Biochemist: How does a nanobody grip a surface where an exposed strand and a small nonpolar patch lie beside an acidic helix? Backbone groups, hydrophobic side chains and carboxylates all need different partners. The target is a secondary thiamine-phosphate synthase enzyme from Eubacteriales.

Target sequence: MNNAKQTFTITIPSKTGYMDLTEDVMECVRRSNIRNGIITVSSMHTTASVFTATNDPEALNGYLKYYEKVSTLAEEPLRAAICHQLAGGSVTAAICDSEISLGLSQYIIYMDFDGEREKTVEINIVGE

Starting nanobody: EVQLVESGGGLVQPGGSLRLSCAASGFTFINYIMSWVRQAPGKGLEWVATISYNSHNIDYVDSVKGRFTISRDNAKKSLYLQMNSLRAEDTAVYYCAARPRFVAADDDDLTYRGQGTLVTVSS

Predicted complex (target, then binder):
């Protein structure tokens, strides 16, 4: 049983935004030399999320607008945290033959709801 | 602040070679897709080549394939264009350009372009 851990630091230079991390995560798996196992990709902040979704900008922009609208159920200091809960804080997926088991048209998306600050995404891999 | 500074242009005879460089600062270089674009005298901008953040995806306009090589050094925050077998039609101002691999919701224009370096191919 082997372990690998890697962190990314990401700064979105606006209040909200997103980035497709799929290639970065796949490269991390390949460098780990773990062929079969489990990967987690986690936002280390209550104001940014990591989740699986389409990478279509029209859809992602729509998700961002939806999360922001729902977040108005809370007062300003807590709205980004509501978005984080709605979108999800982490992704868990299997690793099979050195590849991440994602569905067709699924991508690993980082979305920041309180940007203009450096944030950390943590990748943990366990397997053989 | 954001800066893209091109260098390496000059006068060269047909069949010659030049290596262009672009030094970047003021942004997180590895989060940007980098390109070279050029503008010949009296013409519009023409895309020349693009390289992804990790150099895994590279593409060229057909007219330069086999003659030009784009590369990047993320540790040095630098972009390069090796130009071989230069022709008169390659005469242009060459610009280094950057666009993010991220989307910012309030992103009027997060693309950047340098001041350019002149390449003249003439006998």
């Amino acid at each position: 049983m082997n372990n690998a851990k890697q962190t990314f630091t990401i700064t979105i230079p606006s209040k909200t935004g997103y980035m497709d991390l799929t290639e970065d995560v796949m490269e991390c798996v390949r460098r780990s030399n773990i062929r079969n196992g489990i990967i987690t990709v986690s936002s280390m902040h209550t104001t940014a999320s990591v989740f699986t979704a389409t990478n279509d900008p029209e859809a992602l922009n729509g998700y961002l607008k939806y999360y922001e609208k729902v977040s108005t159920l809370a007062e300003e200091p807590l709205r980004a945290a509501i978005c984080h809960q709605l979108a999800g804080g982490s992704v868990t997926a299997a690793i099979c033959d050195s590849e991440i088991s994602l569905g067709l048209s699924q991508y690993i998306i980082y979305m920041d709801f309180d940007g203009e600050r450096e944030k950390t995404v943590e990748i943990n891999i366990v397997g053989e | 602040e954001v800066q893209l500074v091109e260098s390496g242009g000059g006068l060269v005879q047909p069949g010659g070679s030049l290596r262009l460089s672009c030094a970047a600062s003021g942004f997180t270089f590895i989060n940007y897709i980098m390109s070279w674009v050029r503008q010949a005298p009296g013409k519009g901008l023409e895309w020349v080549a693009t390289i992804s953040y990790n150099s895994h995806n590279i593409d060229y306009v057909d007219s330069v394939k086999g003659r030009f090589t784009i590369s990047r050094d993320n540790a040095k925050k630098s972009l390069y264009l090796q130009m071989n077998s230069l022709r008169a039609e390659d005469t242009a101002v060459y610009y280094c350009a950057a666009r993010p691999r991220f989307v910012a919701a309030d992103d009027d224009d997060l693309t950047y372009r340098g001041q350019g370096t002149l390449v003249t191919v003439s006998s």

Structural biologist: Every structure and outcome here is computed from a model, so the effects are plausible but unmeasured. Substitutions are all in the nanobody, numbered sequentially rather than by an antibody scheme. Each variant is compared with the current lead, initially the starting sequence.

Biochemist: What does p.Phe102Leu do in CDR3?

Structural biologist: It is predicted to be very damaging. Phe102 rests against target Ile12, Pro13 and Met19, and with leucine the nanobody cannot be placed reliably. Leucine is also hydrophobic, so the broad, flat ring probably matters.

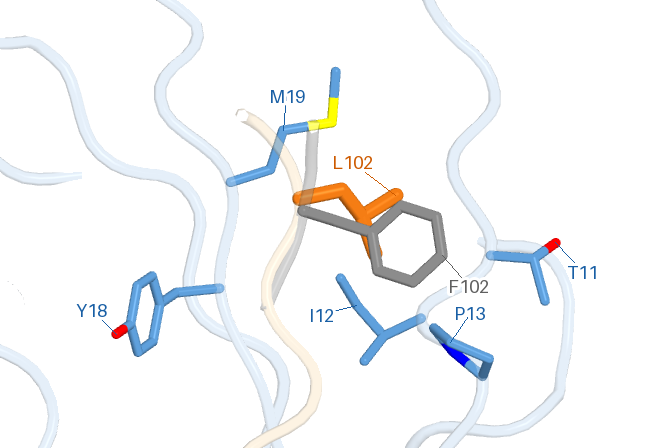
Close-up of p.Phe102Leu, with the old side chain gray, the new one orange, and target residues including Ile12, Pro13 and Met19 blue. Here and below, any dashes link polar atoms that lie close in one sampled model; the text goes by what most predictions agree on, which may be fewer bonds.

Biochemist: And p.Val103Lys with p.Ala104Ser?

Structural biologist: Predicted affinity falls. Val103 lies against target Tyr18, their backbones hydrogen-bonded, while Ala104 only grazes target Ser14, Thr16 and Gly17. The variant has no dependable pose. Added polarity may suit this stretch poorly, but either substitution could be responsible.

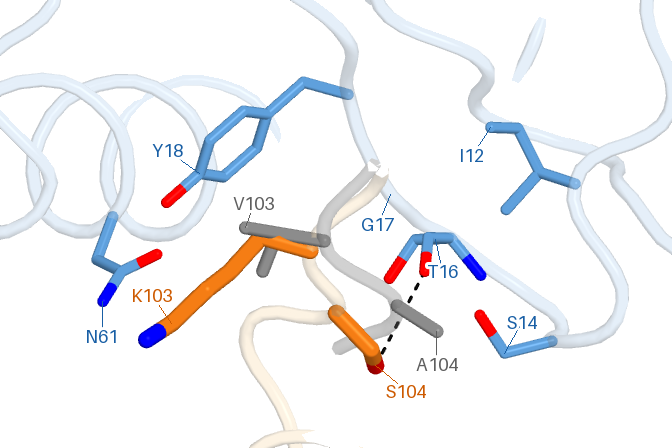
The p.Val103Lys and p.Ala104Ser substitutions beside target Ser14, Thr16, Gly17 and Tyr18.

Biochemist: What about p.Phe102Val?

Structural biologist: It scores far below the current lead, with no convincing binding arrangement. Valine is shorter still than leucine and presumably cannot span target Ile12, Pro13 and Met19 as the ring does.

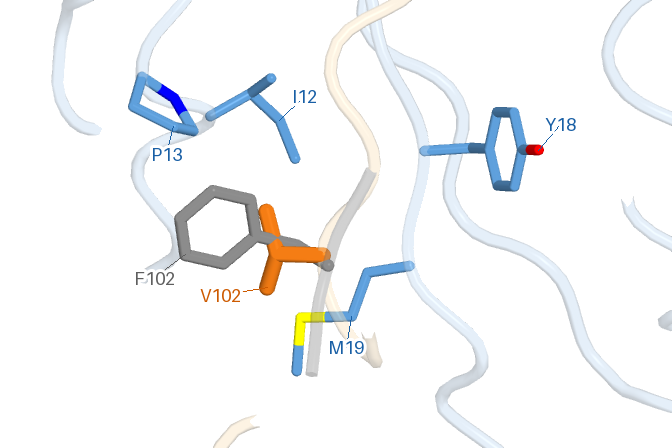
The p.Phe102Val substitution near target Ile12, Pro13 and Met19.

Biochemist: How does p.Leu110Tyr fare?

Structural biologist: It is predicted to be advantageous and becomes the current lead. Leu110, late in CDR3, only brushes target Pro13, whereas tyrosine settles against it. Aromatic faces pair well with proline rings, which may explain the gain.

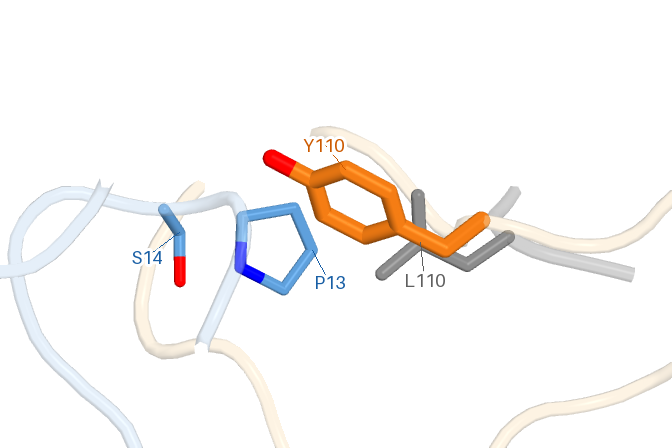
The p.Leu110Tyr substitution beside target Pro13 and Ser14.

Biochemist: What happens with p.Phe102Leu and p.Ala104Ser?

Structural biologist: Predicted affinity falls steeply, and the complex becomes uncertain. Losing the ring over target Ile12, Pro13 and Met19 is probably enough, given leucine's effect alone. Serine, replacing an alanine with little contact, brings no evident rescue.

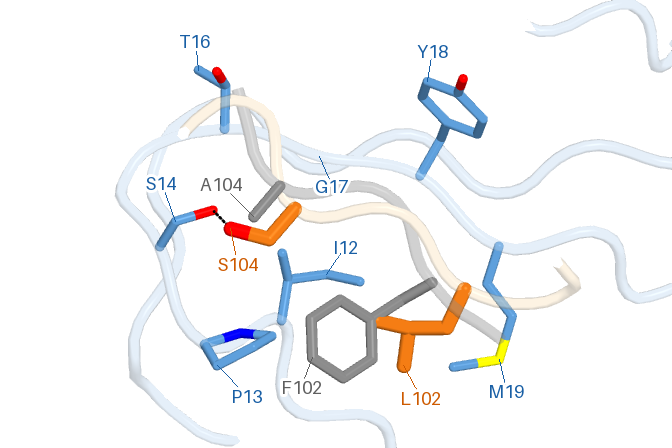
The p.Phe102Leu and p.Ala104Ser substitutions near target Pro13, Ser14, Thr16 and Met19.

Biochemist: And p.Phe102Leu with p.Ala105Pro?

Structural biologist: That pair is predicted to diminish binding greatly. Ala105 shares a backbone hydrogen bond with target Thr16. Proline lacks an amide hydrogen and restricts the loop, so it could compound the loss of Phe102, though no trustworthy pose shows this.

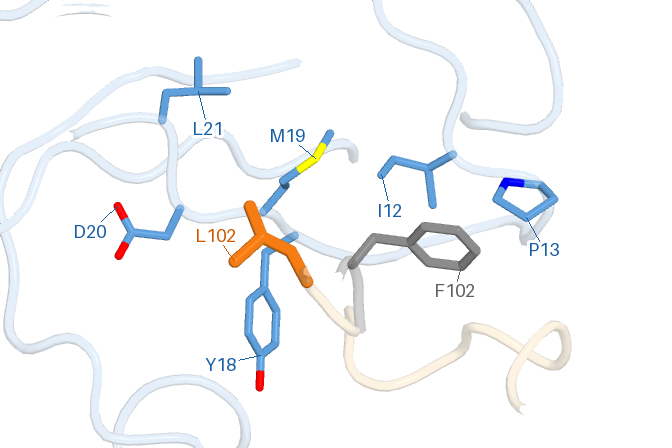
The p.Phe102Leu substitution near target Ile12, Pro13 and Met19, with the variant laid onto the earlier design's pose.

Biochemist: What of p.Asp106Glu with p.Tyr110Lys?

Structural biologist: This variant scores far below the current lead. Asp106 sits against target Ser14 and Tyr110 against target Pro13, but neither replacement can be positioned confidently. Trading the ring for a flexible cation may hurt, as may lengthening the acid.

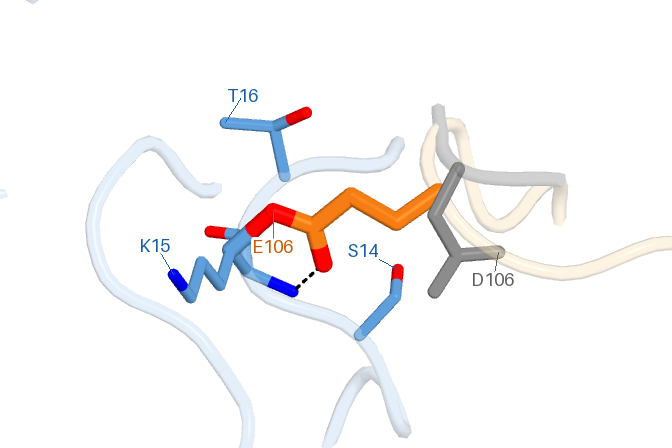
The p.Asp106Glu substitution beside target Ser14, Lys15 and Thr16.

Biochemist: How about p.Asp106Asn?

Structural biologist: It is predicted to be tolerated, scoring about level with the current lead, and is not kept. Both side chains lie against target Ser14, suggesting that this contact does not need the negative charge.

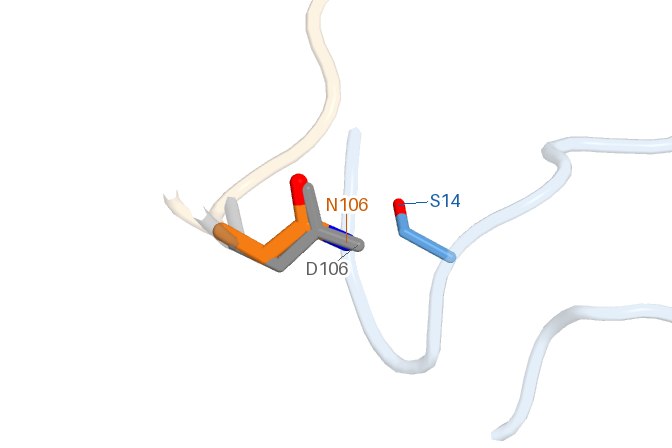
The p.Asp106Asn substitution beside target Ser14.

Biochemist: What do p.Tyr53Trp and p.Tyr110Ile do together?

Structural biologist: They are predicted to be severely damaging. Tyr53, in CDR2, hydrogen-bonds to target Asp24, and Tyr110 covers target Pro13. Tryptophan is bulkier and lacks the hydroxyl, while isoleucine offers no aromatic face. Either could explain why no reliable complex emerges.

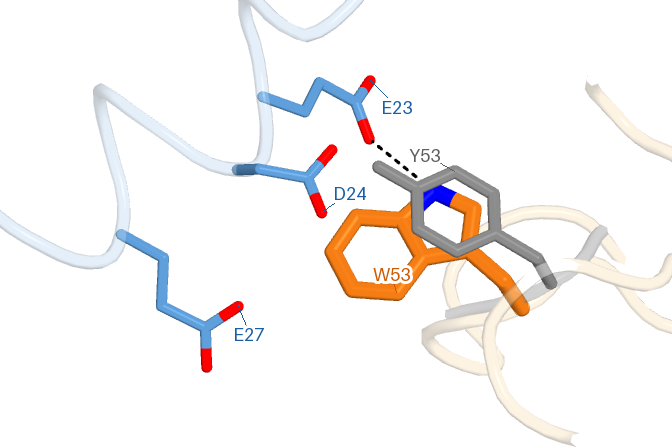
The p.Tyr53Trp substitution near target Glu23, Asp24 and Glu27.

Biochemist: And p.Phe102Leu with p.Val103Leu?

Structural biologist: Predicted affinity falls, and the nanobody binds differently in the model. Residue 102 leaves target Ile12, Pro13 and Met19 for Phe8 and Asp24, while residue 103 switches its backbone bond from target Tyr18 to Thr9. The original pair seems to help set where CDR3 docks.

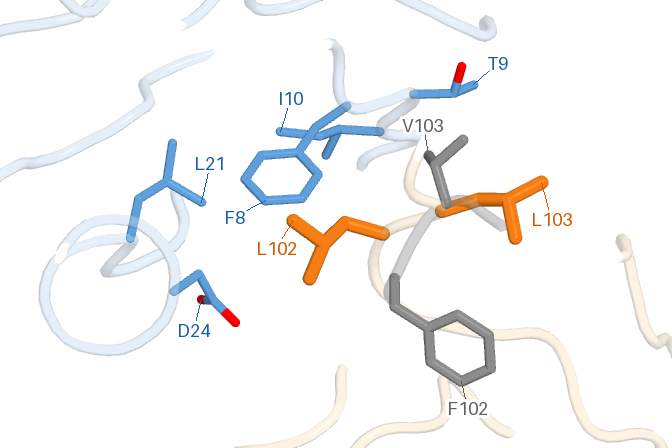
The p.Phe102Leu and p.Val103Leu substitutions near target Phe8, Thr9 and Asp24, with the old binder laid onto the new pose.

Biochemist: What about p.Arg101Phe with p.Val103Leu?

Structural biologist: It scores far below the current lead, without a credible pose. Arg101 leans on target Met19, hydrogen-bonds to the Asp20 backbone and forms a salt bridge with Asp24. Phenylalanine could supply only the packing. That is a likely cost, although the change opposite target Tyr18 may contribute.

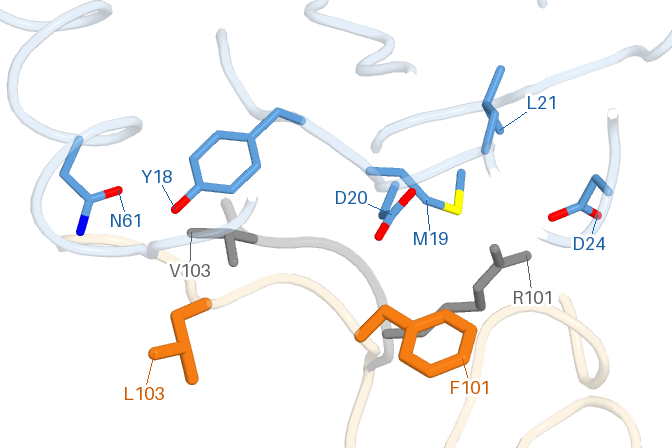
The p.Arg101Phe and p.Val103Leu substitutions near target Tyr18, Met19, Asp20 and Asp24, with the variant laid onto the earlier design's pose.

Biochemist: How do p.Phe102Met and p.Ala105Val fare?

Structural biologist: They are predicted to diminish binding sharply. The old residues touch the target's nonpolar patch and Thr16, respectively, and the new contacts are unresolved. Flexible methionine may replace a rigid ring poorly, but this pair cannot separate that from valine's effect.

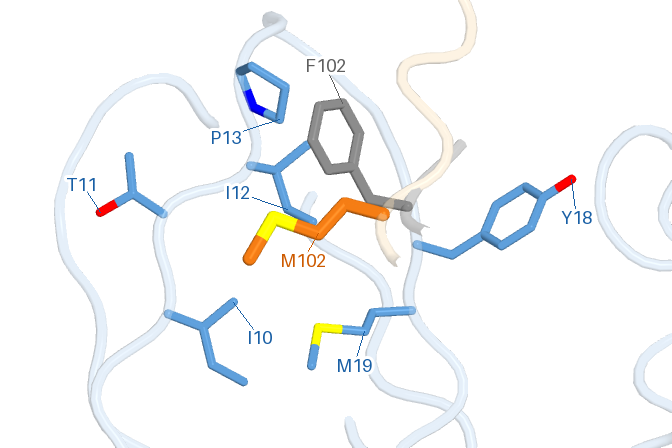
The p.Phe102Met substitution near target Ile12, Pro13 and Met19.

Biochemist: And p.Asn54Arg with p.Ala105Val?

Structural biologist: Predicted affinity rises greatly, and both join the current lead. Asn54, in CDR2, hydrogen-bonds to target Glu23. Arginine bonds to Glu23 through its own backbone, lies along Glu23 and Asp24, and forms a salt bridge with Asp24, apparently outweighing the nearby positive charge of target Arg31. Binder Ser52 gains a bond to target Glu23, and binder Tyr53 trades its Asp24 bond for the target backbone at Asp20 and Glu23.

Val105 keeps alanine's contacts with target Thr16 and adds a backbone hydrogen bond to target Ser14. A cation on the acidic helix is an appealing explanation, but neither substitution is tested alone.

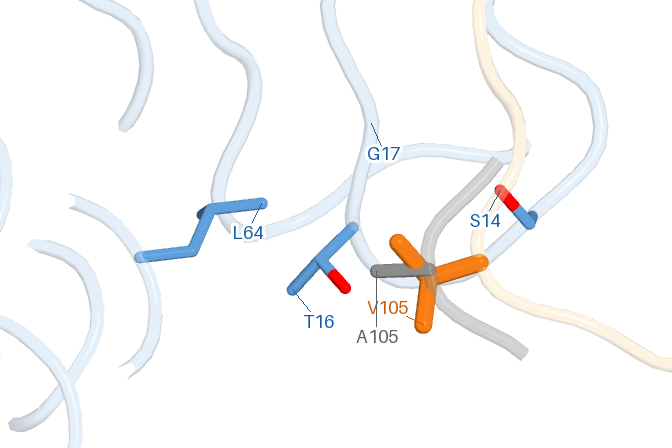
The p.Ala105Val substitution near target Ser14, Thr16, Gly17 and Leu64.

Biochemist: What follows from p.Arg101Tyr with p.Val103Ala?

Structural biologist: The pair is predicted to be highly damaging, leaving the docking uncertain. Tyrosine cannot reproduce arginine's salt bridge with target Asp24, and alanine offers target Tyr18 less surface than valine. Both losses may count.

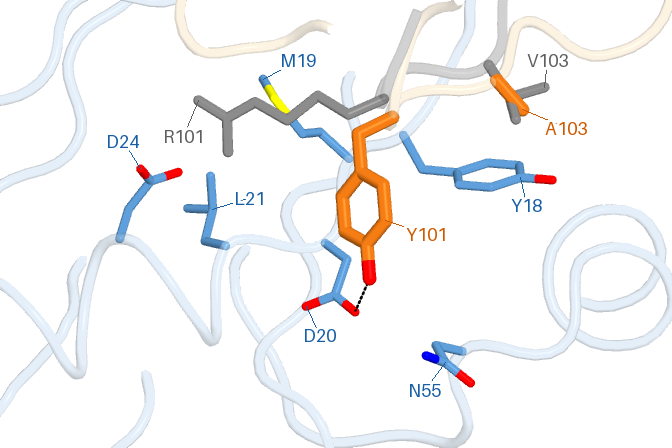
The p.Arg101Tyr and p.Val103Ala substitutions near target Tyr18, Met19, Asp20 and Asp24.

Biochemist: And p.Ser52Gln with p.Val103Leu?

Structural biologist: That variant scores far below the current lead. Leu103 preserves valine's contacts with target Tyr18, but Gln52 loses serine's bond to target Glu23 and finds no stable partner. Binder Tyr53 and Arg54 also lose their Glu23 hydrogen bonds, and binder His56 leaves target Met26. This points toward CDR2 without clearing leucine.

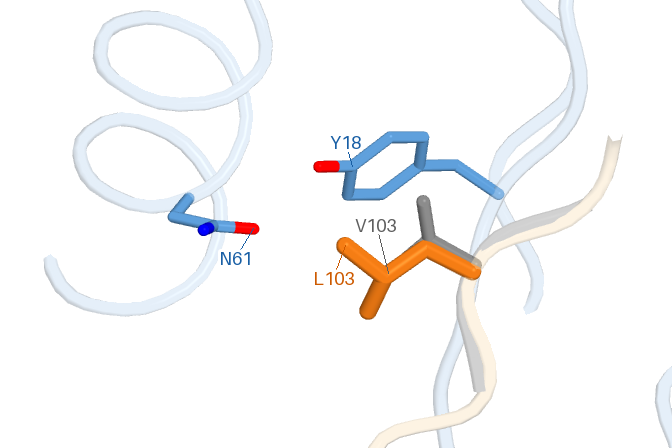
The p.Val103Leu substitution beside target Tyr18 and Asn61.

Biochemist: What does p.Ser52Asn do?

Structural biologist: Predicted affinity falls a long way. Asparagine makes no lasting contact in place of serine's bond to target Glu23. Binder Tyr53 loses both bonds to the target backbone, and Arg54 its backbone bond to Glu23. A new contact between binder Val105 and target Leu64 does not compensate. Serine's small size probably lets CDR2 sit close to the helix.

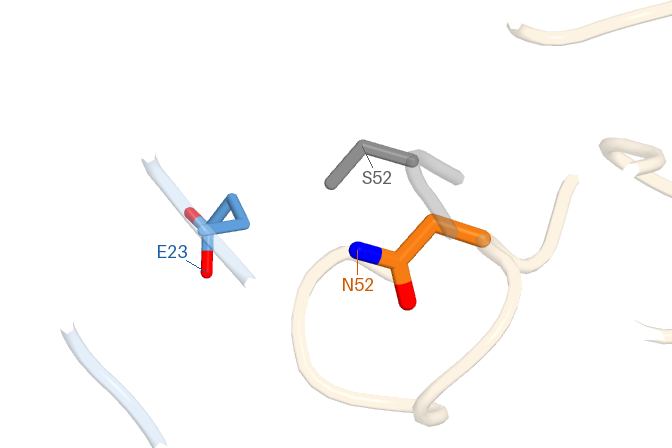
The p.Ser52Asn substitution beside target Glu23.

Biochemist: How about p.Val105Ser with p.Asp106Asn?

Structural biologist: Together they are predicted to boost binding, and both are carried forward. Ser105 retains valine's contacts and adds hydrogen bonds to the backbone and side chain of target Thr16. Asn106 stays against target Ser14 and gains a bond to the Pro13 backbone. Hydrogen-bond donors seem to suit this loop. The asparagine alone is neutral in an earlier lead, so serine or the combination may be responsible.

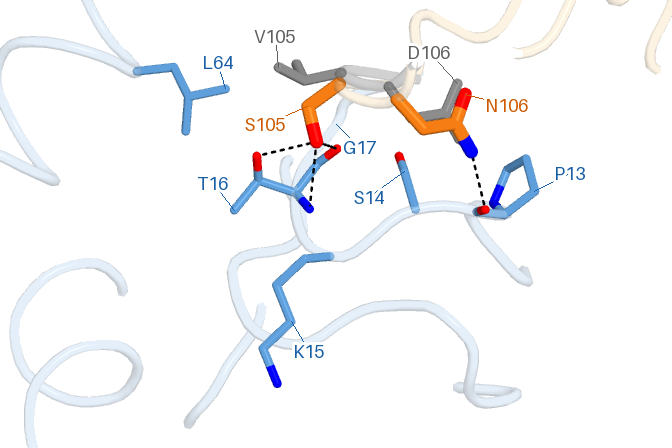
The p.Val105Ser and p.Asp106Asn substitutions near target Pro13, Ser14 and Thr16.

Biochemist: And p.Ser52Tyr with p.Arg54Lys?

Structural biologist: They are predicted to be very damaging. Tyr52 loses serine's bond to target Glu23 with no consistent replacement. At position 54, the salt bridge moves from target Asp24 to Glu27, and the backbone bond to Glu23 disappears. Binder Tyr53 loses its bonds to the target backbone, and His56 its contact with target Met26. This resembles the other enlargements at 52, though lysine may share the blame.

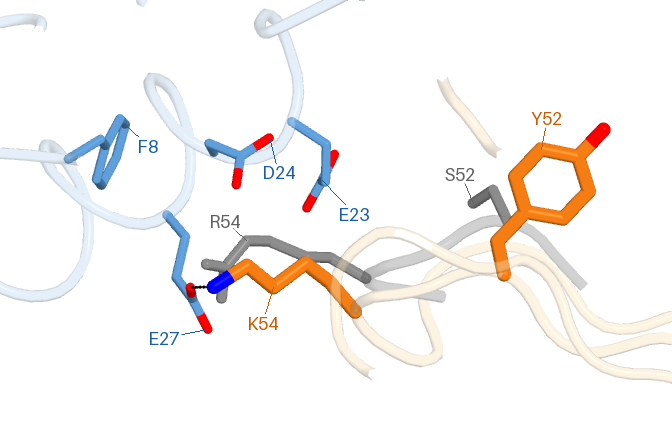
The p.Arg54Lys and p.Ser52Tyr substitutions near target Glu23, Asp24 and Glu27.

Biochemist: Which design ranks highest overall?

Structural biologist: The one carrying p.Asn54Arg, p.Ala105Ser, p.Asp106Asn and p.Leu110Tyr relative to the start. It scores far above the starting nanobody, and its interface is modelled with confidence.

Its sequence: EVQLVESGGGLVQPGGSLRLSCAASGFTFINYIMSWVRQAPGKGLEWVATISYRSHNIDYVDSVKGRFTISRDNAKKSLYLQMNSLRAEDTAVYYCAARPRFVASNDDDYTYRGQGTLVTVSS

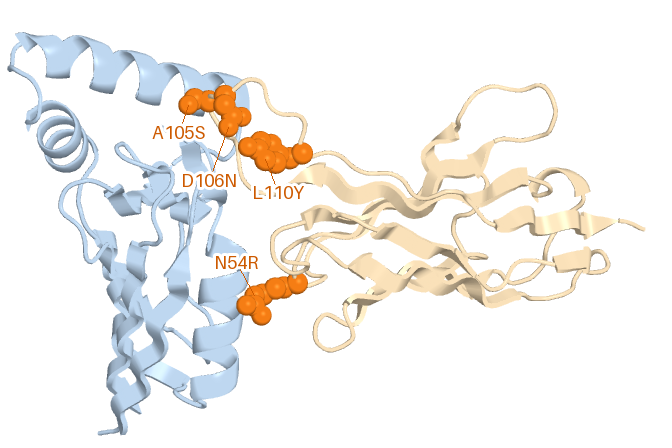
The whole final complex, with the target pale blue, the binder pale orange and side chains that differ from the start as orange spheres.

Biochemist: So what does this target want from a binder?

Structural biologist: In CDR3, the predictions favor aromatic rings around target Pro13, supplied by Tyr110 and by Phe102, which also covers target Met19. They favor Arg101 reaching target Asp24, and a compact, nonpolar Val103 pairing its backbone with target Tyr18. Small polar side chains at 105 and 106 suit the target loop from Pro13 to Thr16.

In CDR2, they favor a small Ser52, with Tyr53, Arg54, His56 and Asn57 gathered around target Glu23, and Arg54 providing a second salt bridge to target Asp24.

They argue most directly against aliphatic replacements at 102 and larger side chains at 52. Removing the charge at 101 or the ring at 110, replacing Val103, or putting proline at 105 also looks unfavorable, although those warnings rest largely on paired substitutions.